Researcher: The starting design is a minibinder against an NADP-dependent oxidoreductase domain-containing protein from Clupeocephala.

The target sequence is MAENLVTTAYEHGVNLFDTAEVYASGRAEITLGNIIKKKGWRRSSFVVTTKIYWGGQAETERGLSRKHIIEGLRGSLSRLQIDYVDIVFANRTDVNTPMEEVVRAMTFVINQGKAMYWGTSRWSAMEIMEAYSVARQFNLIPPVCEQAEYHYFQRDKVEVQLPELYHKIEV

The starting binder is ESIEERVERALRDGPELFPFPLDDDDDDDDDPNRLYLGILVERVRDDGGNVLYDRLTLEVLTKAEIDNN

Backbone model:
Amino acid sequence: MAENLVTTAYEHGVNLFDTAEVYASGRAEITLGNIIKKKGWRRSSFVVTTKIYWGGQAETERGLSRKHIIEGLRGSLSRLQIDYVDIVFANRTDVNTPMEEVVRAMTFVINQGKAMYWGTSRWSAMEIMEAYSVARQFNLIPPVCEQAEYHYFQRDKVEVQLPELYHKIEV
Amino acid sequence: ESIEERVERALRDGPELFPFPLDDDDDDDDDPNRLYLGILVERVRDDGGNVLYDRLTLEVLTKAEIDNN
């Protein structure tokens, strides 16, 4: 049933699939990964995004430390059964991690080829501007978009995006 | 109902909910901790209202989360 909905969406041109590590402790990512693997779609024909913040119950398994960004994305890629995501989202700000560490860690996973871009979710304009300033100051990769929080019960939110990302998502 | 009509309905009406794990034949909908896979197909628009792309989001909700909203 759900597999058929995903397949029909793909067949009608819906090729951007979004999920997060937090959804049922990664089981949503496993479900999407199983569908993608079974269908055998060419990787270049679809876009996958996921979100990192809540990876587990331990404090070191939450937030946006360099450790969690790297380990969390590795876990997500394993569950999704793909070698890279198109965008990894920082699924809110982490007051316990300096912004330079976040931007450096995101730049690192992009340079590893594990993510093509990174973005923000639930960040204020000021936090996004800080990330951009850090990236410019240290020659790192800035976030390309802010994905408004998807919530089952708040569907009127407009996604705030950087112009470059709009052009890159339009496939 | 055809699969195409389901996709059109999801675009119009919001997320479709499936018992989770997907092959679970248990019909007990009274368990507040029962999990559902939510699949939402939505049109993402810019500030001017123009459609940029369609997105499919997979998330998981409990029965309690569904019923309390």

How does it sit?

Modeller: The binder's third strand pairs with a target strand, its Leu56 and Leu58 making backbone hydrogen bonds to target Leu16 and Asp18. Binder Ile3, Val7, Phe18 and Ile39 lie against the target's first helix. All structures and binding effects here are computed predictions, not measurements.

Researcher: The first round changes binder glutamate 16 to lysine and arginine 45 to glutamate. Glu16 touches target Leu5, while Arg45 has no steady contact. What happens to binding?

Modeller: It is predicted to weaken, so the start remains the incumbent. Lys16 still touches Leu5, and Glu45 stays clear. Binder Glu42 now lies near the like-charged target Glu159, which may cost something, but neither substitution can be singled out.

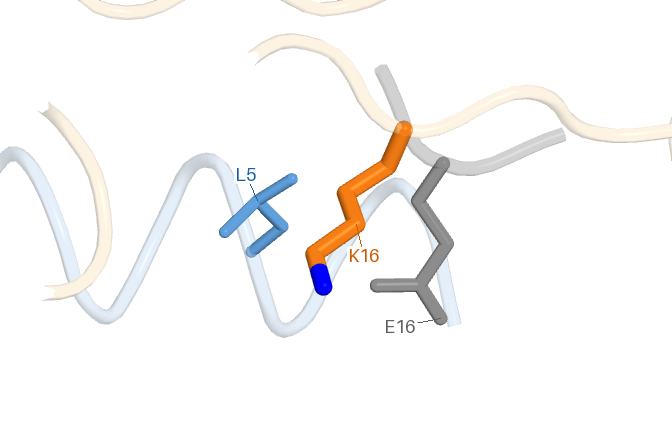
Glutamate 16 to lysine by target Leu5, with the old side chain gray, the new one orange and target residues blue. The close-ups each come from a single predicted structure, whose polar contacts are dashed; the text goes by what most predictions agree on, which may be fewer bonds.

Researcher: Leu56, in the pairing strand, packs against target Val6 and Phe17. What's the likely effect of leucine 56 to phenylalanine?

Modeller: Likely a large loss in binding. No reliable pose emerges, perhaps because the ring is too bulky to fit while the backbones stay paired.

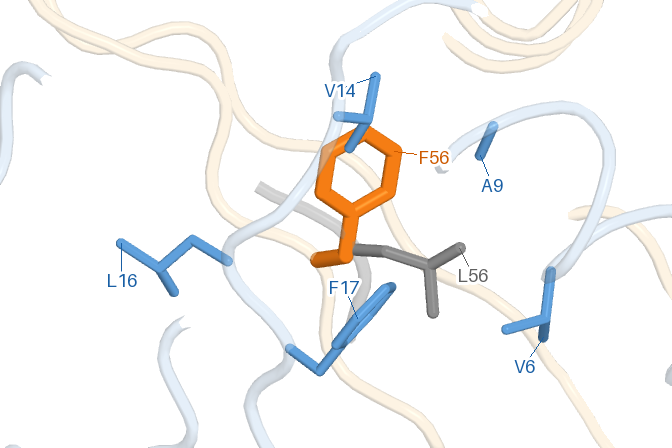
Leucine 56 to phenylalanine, overlaid on the earlier pose, with target Val6 and Phe17.

Researcher: Binder Pro15 touches target Tyr152, and Glu59 touches target Tyr23. How do proline 15 to phenylalanine and glutamate 59 to tyrosine change affinity?

Modeller: They probably lower it sharply, and the binder cannot be placed with confidence. Losing proline could loosen its loop, but either substitution may be responsible.

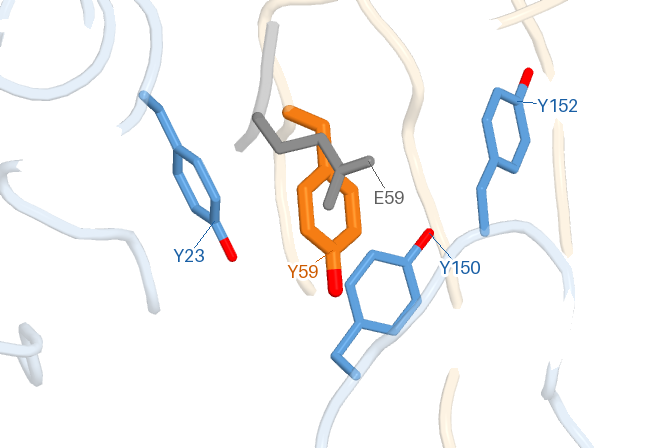
Glutamate 59 to tyrosine, overlaid on the earlier pose, with target Tyr23, Tyr150 and Tyr152.

Researcher: Do glutamate 4 to tyrosine and glutamate 59 to phenylalanine make a weaker binder? Glu4 grazes target His12, and Glu59 lies on target Tyr23.

Modeller: Not weaker, just about equivalent in the prediction, so the incumbent stays. Tyr4 packs against His12, and Phe59 against target Tyr23 and Tyr152. A ring seems tolerable at 59, though the extra packing brings no evident gain.

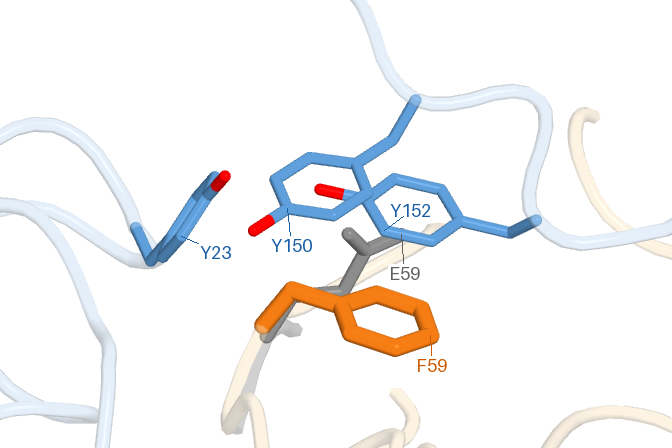
Glutamate 59 to phenylalanine, with target Tyr23, Tyr150 and Tyr152.

Researcher: What happens with valine 7 to methionine and aspartate 46 to serine? Val7 rests on target Thr8, while Asp46 has no regular partner.

Modeller: Predicted binding gets much weaker, with no dependable pose. The longer methionine might crowd the target helix, but the serine's part is unknown.

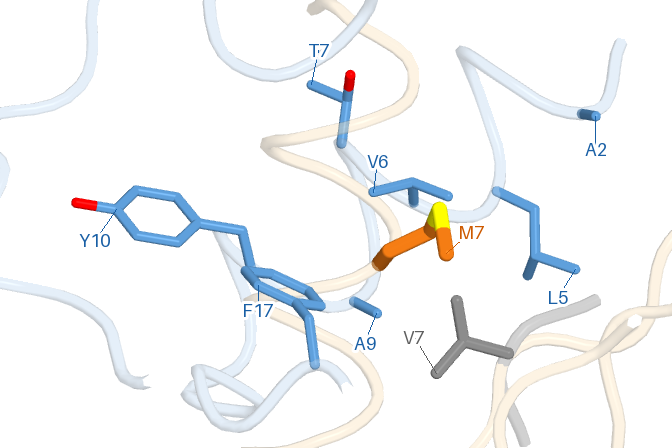
Valine 7 to methionine, overlaid on the earlier pose, with target Leu5, Val6 and Ala9.

Researcher: What's the likely effect of leucine 40 to lysine together with leucine 56 to phenylalanine? Leu40 contacts target Tyr150, and Leu56 target Val6 and Phe17.

Modeller: Likely a large loss, again without a credible pose. Phe56 did that alone, so we learn little about the lysine.

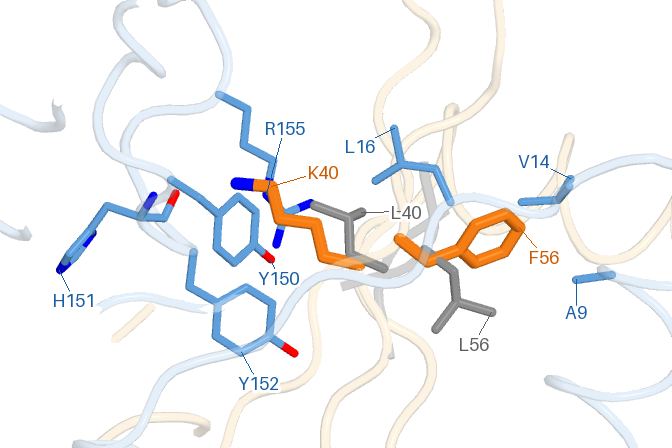
Leucine 56 to phenylalanine and leucine 40 to lysine, overlaid on the earlier pose, with target Leu16 and Tyr150.

Researcher: The binder's last residue leans on target Phe153. How does asparagine 69 to glutamine change affinity?

Modeller: It probably leaves it unchanged, and the substitution is not kept. Gln69 makes no lasting contact, suggesting this terminal touch matters little.

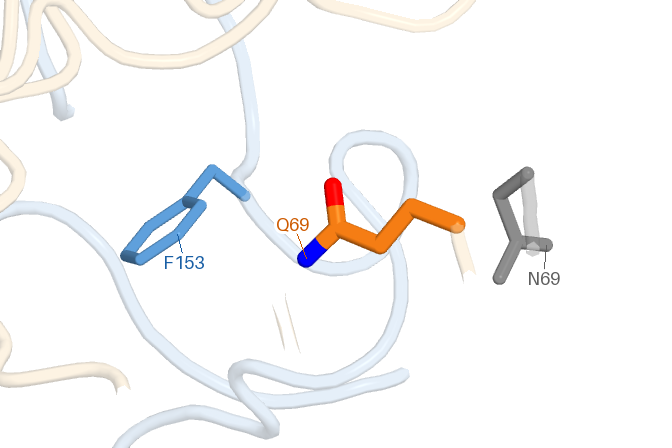
Asparagine 69 to glutamine, with target Phe153.

Researcher: Glu65, in the binder's second helix, only brushes target Phe153. Does glutamate 65 to methionine weaken binding?

Modeller: Not weaker; much stronger, in fact, by prediction, and this becomes the incumbent. Met65 packs against Phe153, and a flexible nonpolar chain plausibly suits that ring better than a carboxylate. The pose also shifts, with binder Glu8 hydrogen bonding to target His12 and Phe18 leaving target Met1 and Ala2, so the gain may not be purely local.

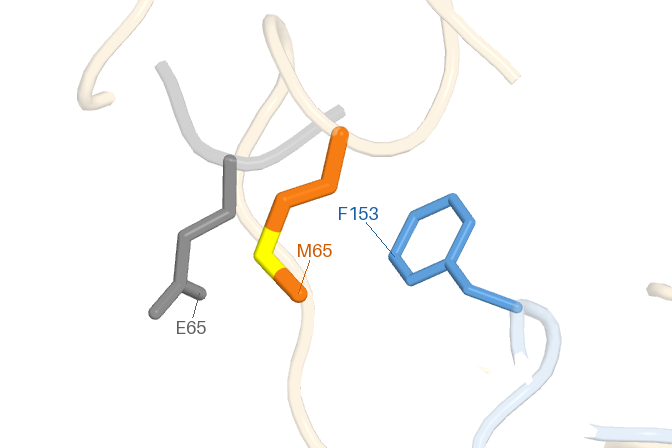
Glutamate 65 to methionine, with target Phe153.

Researcher: With Met65 carried forward, what happens if we go with leucine 56 to alanine? That leucine sits against target Val6 and Phe17.

Modeller: Modelled binding falls steeply, and no trustworthy pose remains. Alanine can make the same backbone bonds, so the missing side-chain bulk probably matters. With the phenylalanine result, this suggests a site that fits leucine closely.

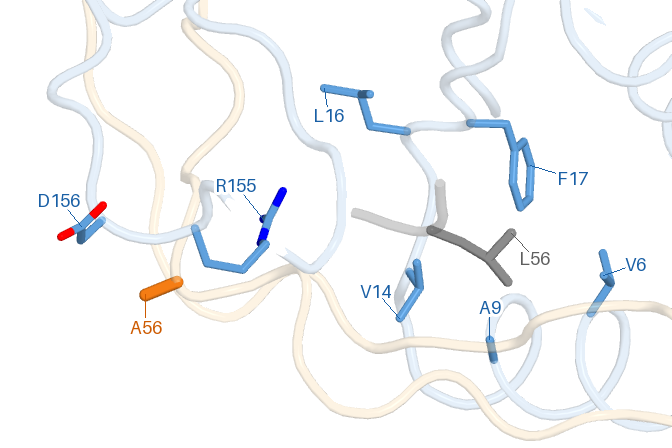
Leucine 56 to alanine, overlaid on the earlier pose, with target Val6, Leu16 and Phe17.

Researcher: Binder Leu61 just skims target Phe153. What's the likely effect of leucine 61 to lysine?

Modeller: Likely no real change, and the incumbent stands. Lys61 has no steady contact, and the pose shifts, parting binder Arg55 from target Asp18. Leucine's glancing contact appears dispensable here.

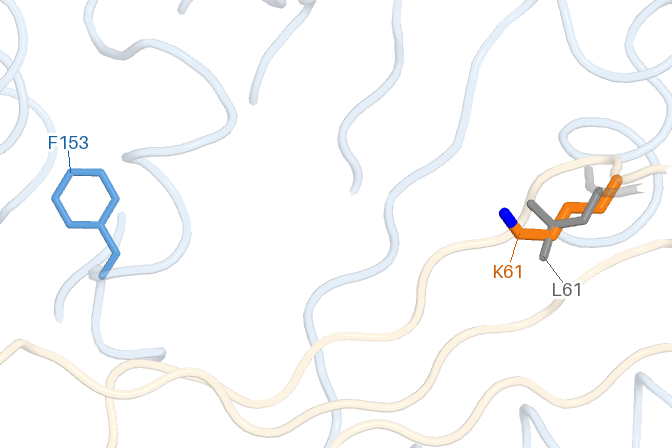
Leucine 61 to lysine, with target Phe153.

Researcher: Leu22, in a binder loop, packs against target Arg27. How does leucine 22 to aspartate change affinity?

Modeller: It probably lowers it a great deal. Asp22 forms no salt bridge or other stable contact, and the binder moves, losing its Glu8 hydrogen bond to target His12. The short, charged side chain apparently cannot replace leucine's packing.

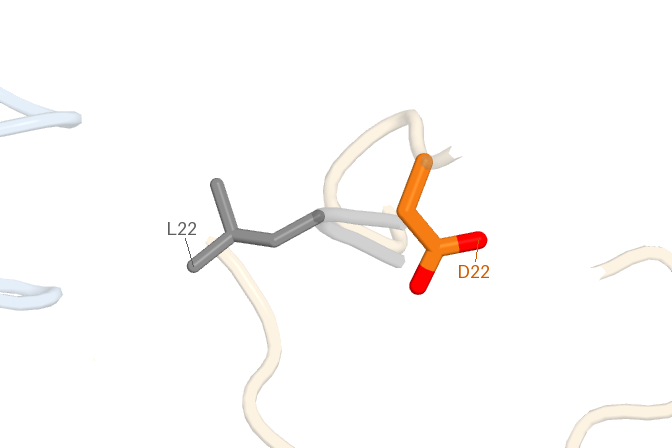
Leucine 22 to aspartate, with the old binder overlaid on the new pose and no target residue close enough to draw.

Researcher: Does glutamate 42 to lysine make a weaker binder? Glu42, in the second strand, forms a salt bridge with target Arg155.

Modeller: Yes, a much weaker one is predicted. Lys42 holds no target contact, and the pose shifts. Reversing the charge removes an attraction and may add repulsion from the arginine.

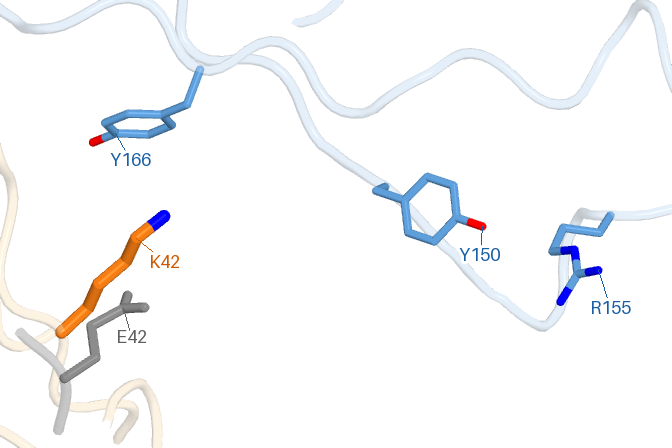
Glutamate 42 to lysine, with target Tyr150, Arg155 and Tyr166.

Researcher: Binder Phe20 covers target Met1, Ala2 and Leu5, and Asp54 touches target Val14. What happens with phenylalanine 20 to arginine and aspartate 54 to glutamine?

Modeller: Predicted binding gets far weaker. Gln54 adds hydrogen bonds to the backbone from target Gly13 to Leu16, but Arg20 retains only Met1. Lost hydrophobic cover may outweigh the new bonds, though the two effects aren't separated.

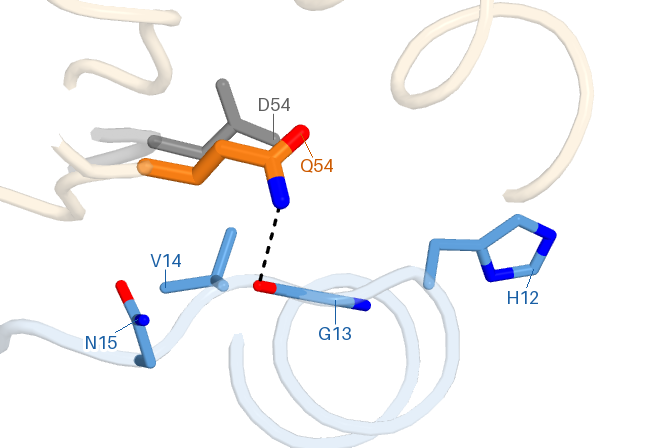
Aspartate 54 to glutamine, with target Gly13, Val14 and Asn15.

Researcher: What's the likely effect of phenylalanine 20 to tyrosine with arginine 55 to proline? Phe20 covers that same patch, while Arg55 packs against target Leu16 and Asp18 and forms a salt bridge with target Glu159.

Modeller: Likely a large loss, with no convincing pose. Proline removes the charge and a backbone NH, and could distort the pairing strand. The tyrosine may contribute too.

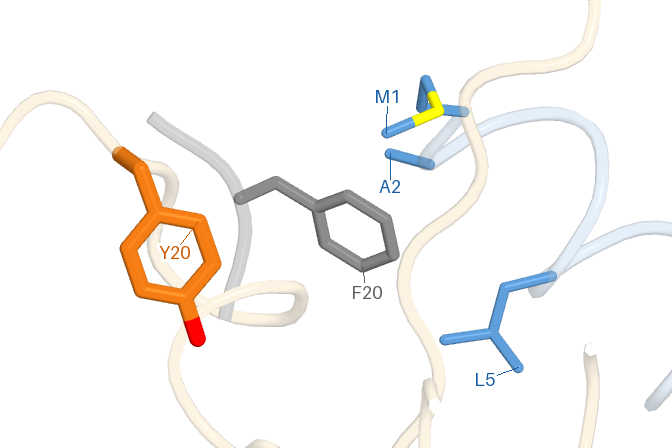
Phenylalanine 20 to tyrosine, overlaid on the earlier pose, with target Met1, Ala2 and Leu5.

Researcher: How do aspartate 27 to serine and leucine 40 to arginine change affinity? Asp27 sits in a loop without a steady partner, and Leu40 now only grazes target Tyr150, Tyr152 and Arg155.

Modeller: They probably raise it, and this is the new incumbent. Neither new residue keeps a target contact. The pose shifts, binder Asp24 replaces Asp23 in a salt bridge with target Arg27, and binder Leu58 moves from target Leu32 onto Ala28 and Thr31. The benefit looks indirect, and neither substitution can take the credit alone.

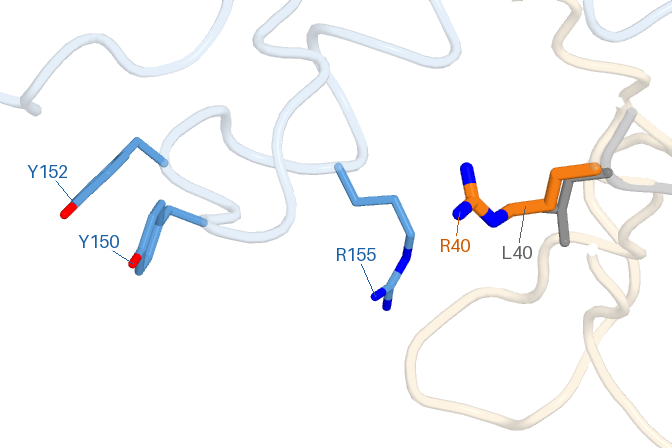
Leucine 40 to arginine, with target Tyr150, Tyr152 and Arg155.

Researcher: On that incumbent, do phenylalanine 20 to tyrosine and leucine 61 to lysine weaken binding? Phe20 still lies on target Met1, Ala2 and Leu5, while Leu61 has no regular contact.

Modeller: Yes, the prediction is a weaker binder. Tyr20 keeps those partners and Lys61 finds none. Binder Asp24 loses its salt bridge and Leu58 slips back to target Leu32, which may explain the decline.

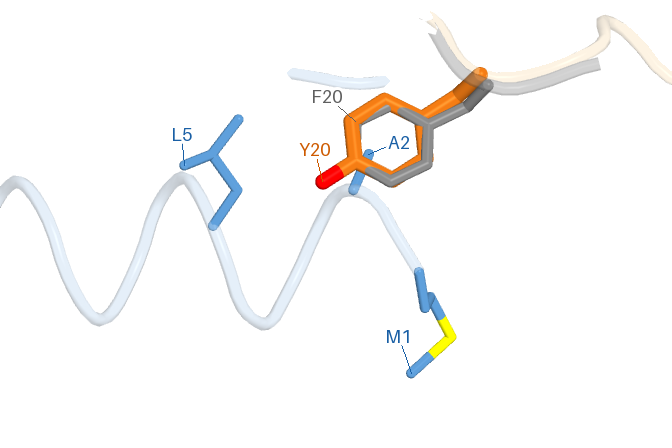
Phenylalanine 20 to tyrosine, with the old binder overlaid on the new pose, near target Met1, Ala2 and Leu5.

Researcher: What happens with phenylalanine 20 to tyrosine alone, at that same patch?

Modeller: Computed binding gets much weaker. The ring keeps its partners, but the pose shifts, and binder Asp24 and Leu58 lose the same contacts. The hydroxyl may suit this nonpolar surface poorly. The contacts don't explain why the loss is milder alongside Lys61.

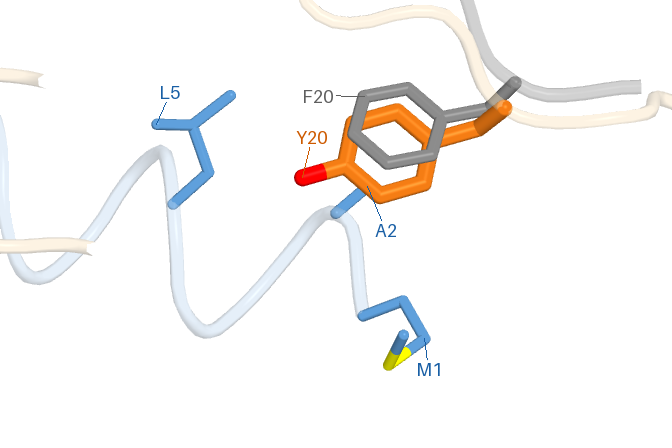
Phenylalanine 20 to tyrosine, with target Met1, Ala2 and Leu5.

Researcher: Tyr53, in the pairing strand, packs against target Leu16 and Tyr166. What's the likely effect of tyrosine 53 to tryptophan?

Modeller: Likely a large loss. Trp53 keeps Leu16 but trades Tyr166 for target Asn15 and Val47, and binder Ile3, Leu11 and Leu58 lose contacts. The larger ring seems to push the binder out of position.

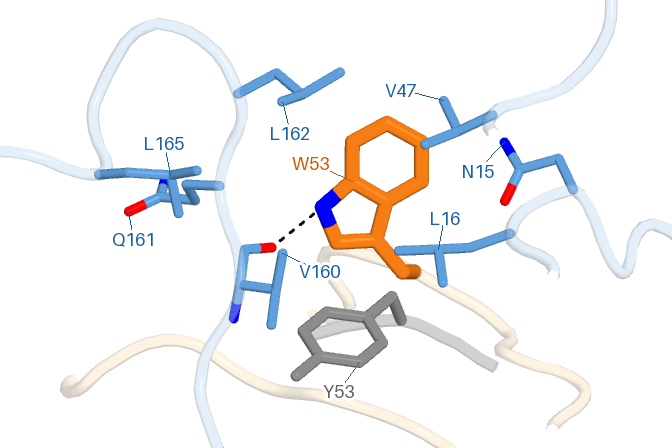
Tyrosine 53 to tryptophan, with target Asn15, Leu16 and Val47.

Researcher: How does leucine 61 to lysine alone change affinity on this incumbent, where Leu61 has no steady partner?

Modeller: It probably lowers it. Lys61 also stays clear, yet binder Asp24 loses target Arg27 and Leu58 loses target Thr31. This substitution was neutral earlier, so its effect seems indirect and dependent on the rest of the design.

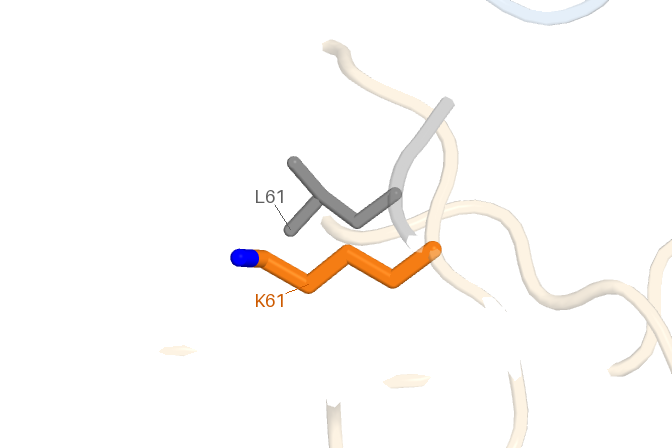
Leucine 61 to lysine, with no target residue close enough to draw.

Researcher: Which design comes out best overall?

Modeller: The one carrying glutamate 65 to methionine, aspartate 27 to serine and leucine 40 to arginine. It has a confidently modelled interface and is predicted to bind far better than the start.

Its sequence is ESIEERVERALRDGPELFPFPLDDDDSDDDDPNRLYLGIRVERVRDDGGNVLYDRLTLEVLTKAMIDNN

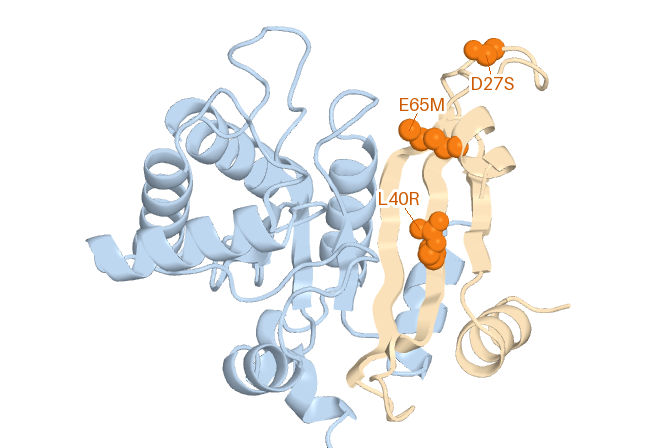
The whole final complex, target pale blue and binder pale orange, with side chains that differ from the start as orange spheres.

Researcher: What does this target want from a binder?

Modeller: The predictions favor a strand paired with target Leu16 and Asp18, with leucine at binder position 56, tyrosine rather than tryptophan at 53, and Leu58 against target Ala28 and Thr31. They favor phenylalanine at 20 on the target's first helix, and methionine over glutamate at 65, which ends up against target Tyr23 rather than Phe153. Acidic side chains suit target Arg27 and Arg155, met in the final pose by binder Asp24 and Asp47.

They disfavor alanine or phenylalanine at 56, a hydroxyl on the ring at 20, aspartate at 22, lysine at 42 and, in the final design, lysine at 61. Proline in the pairing strand is also suspect, though it was never tried alone.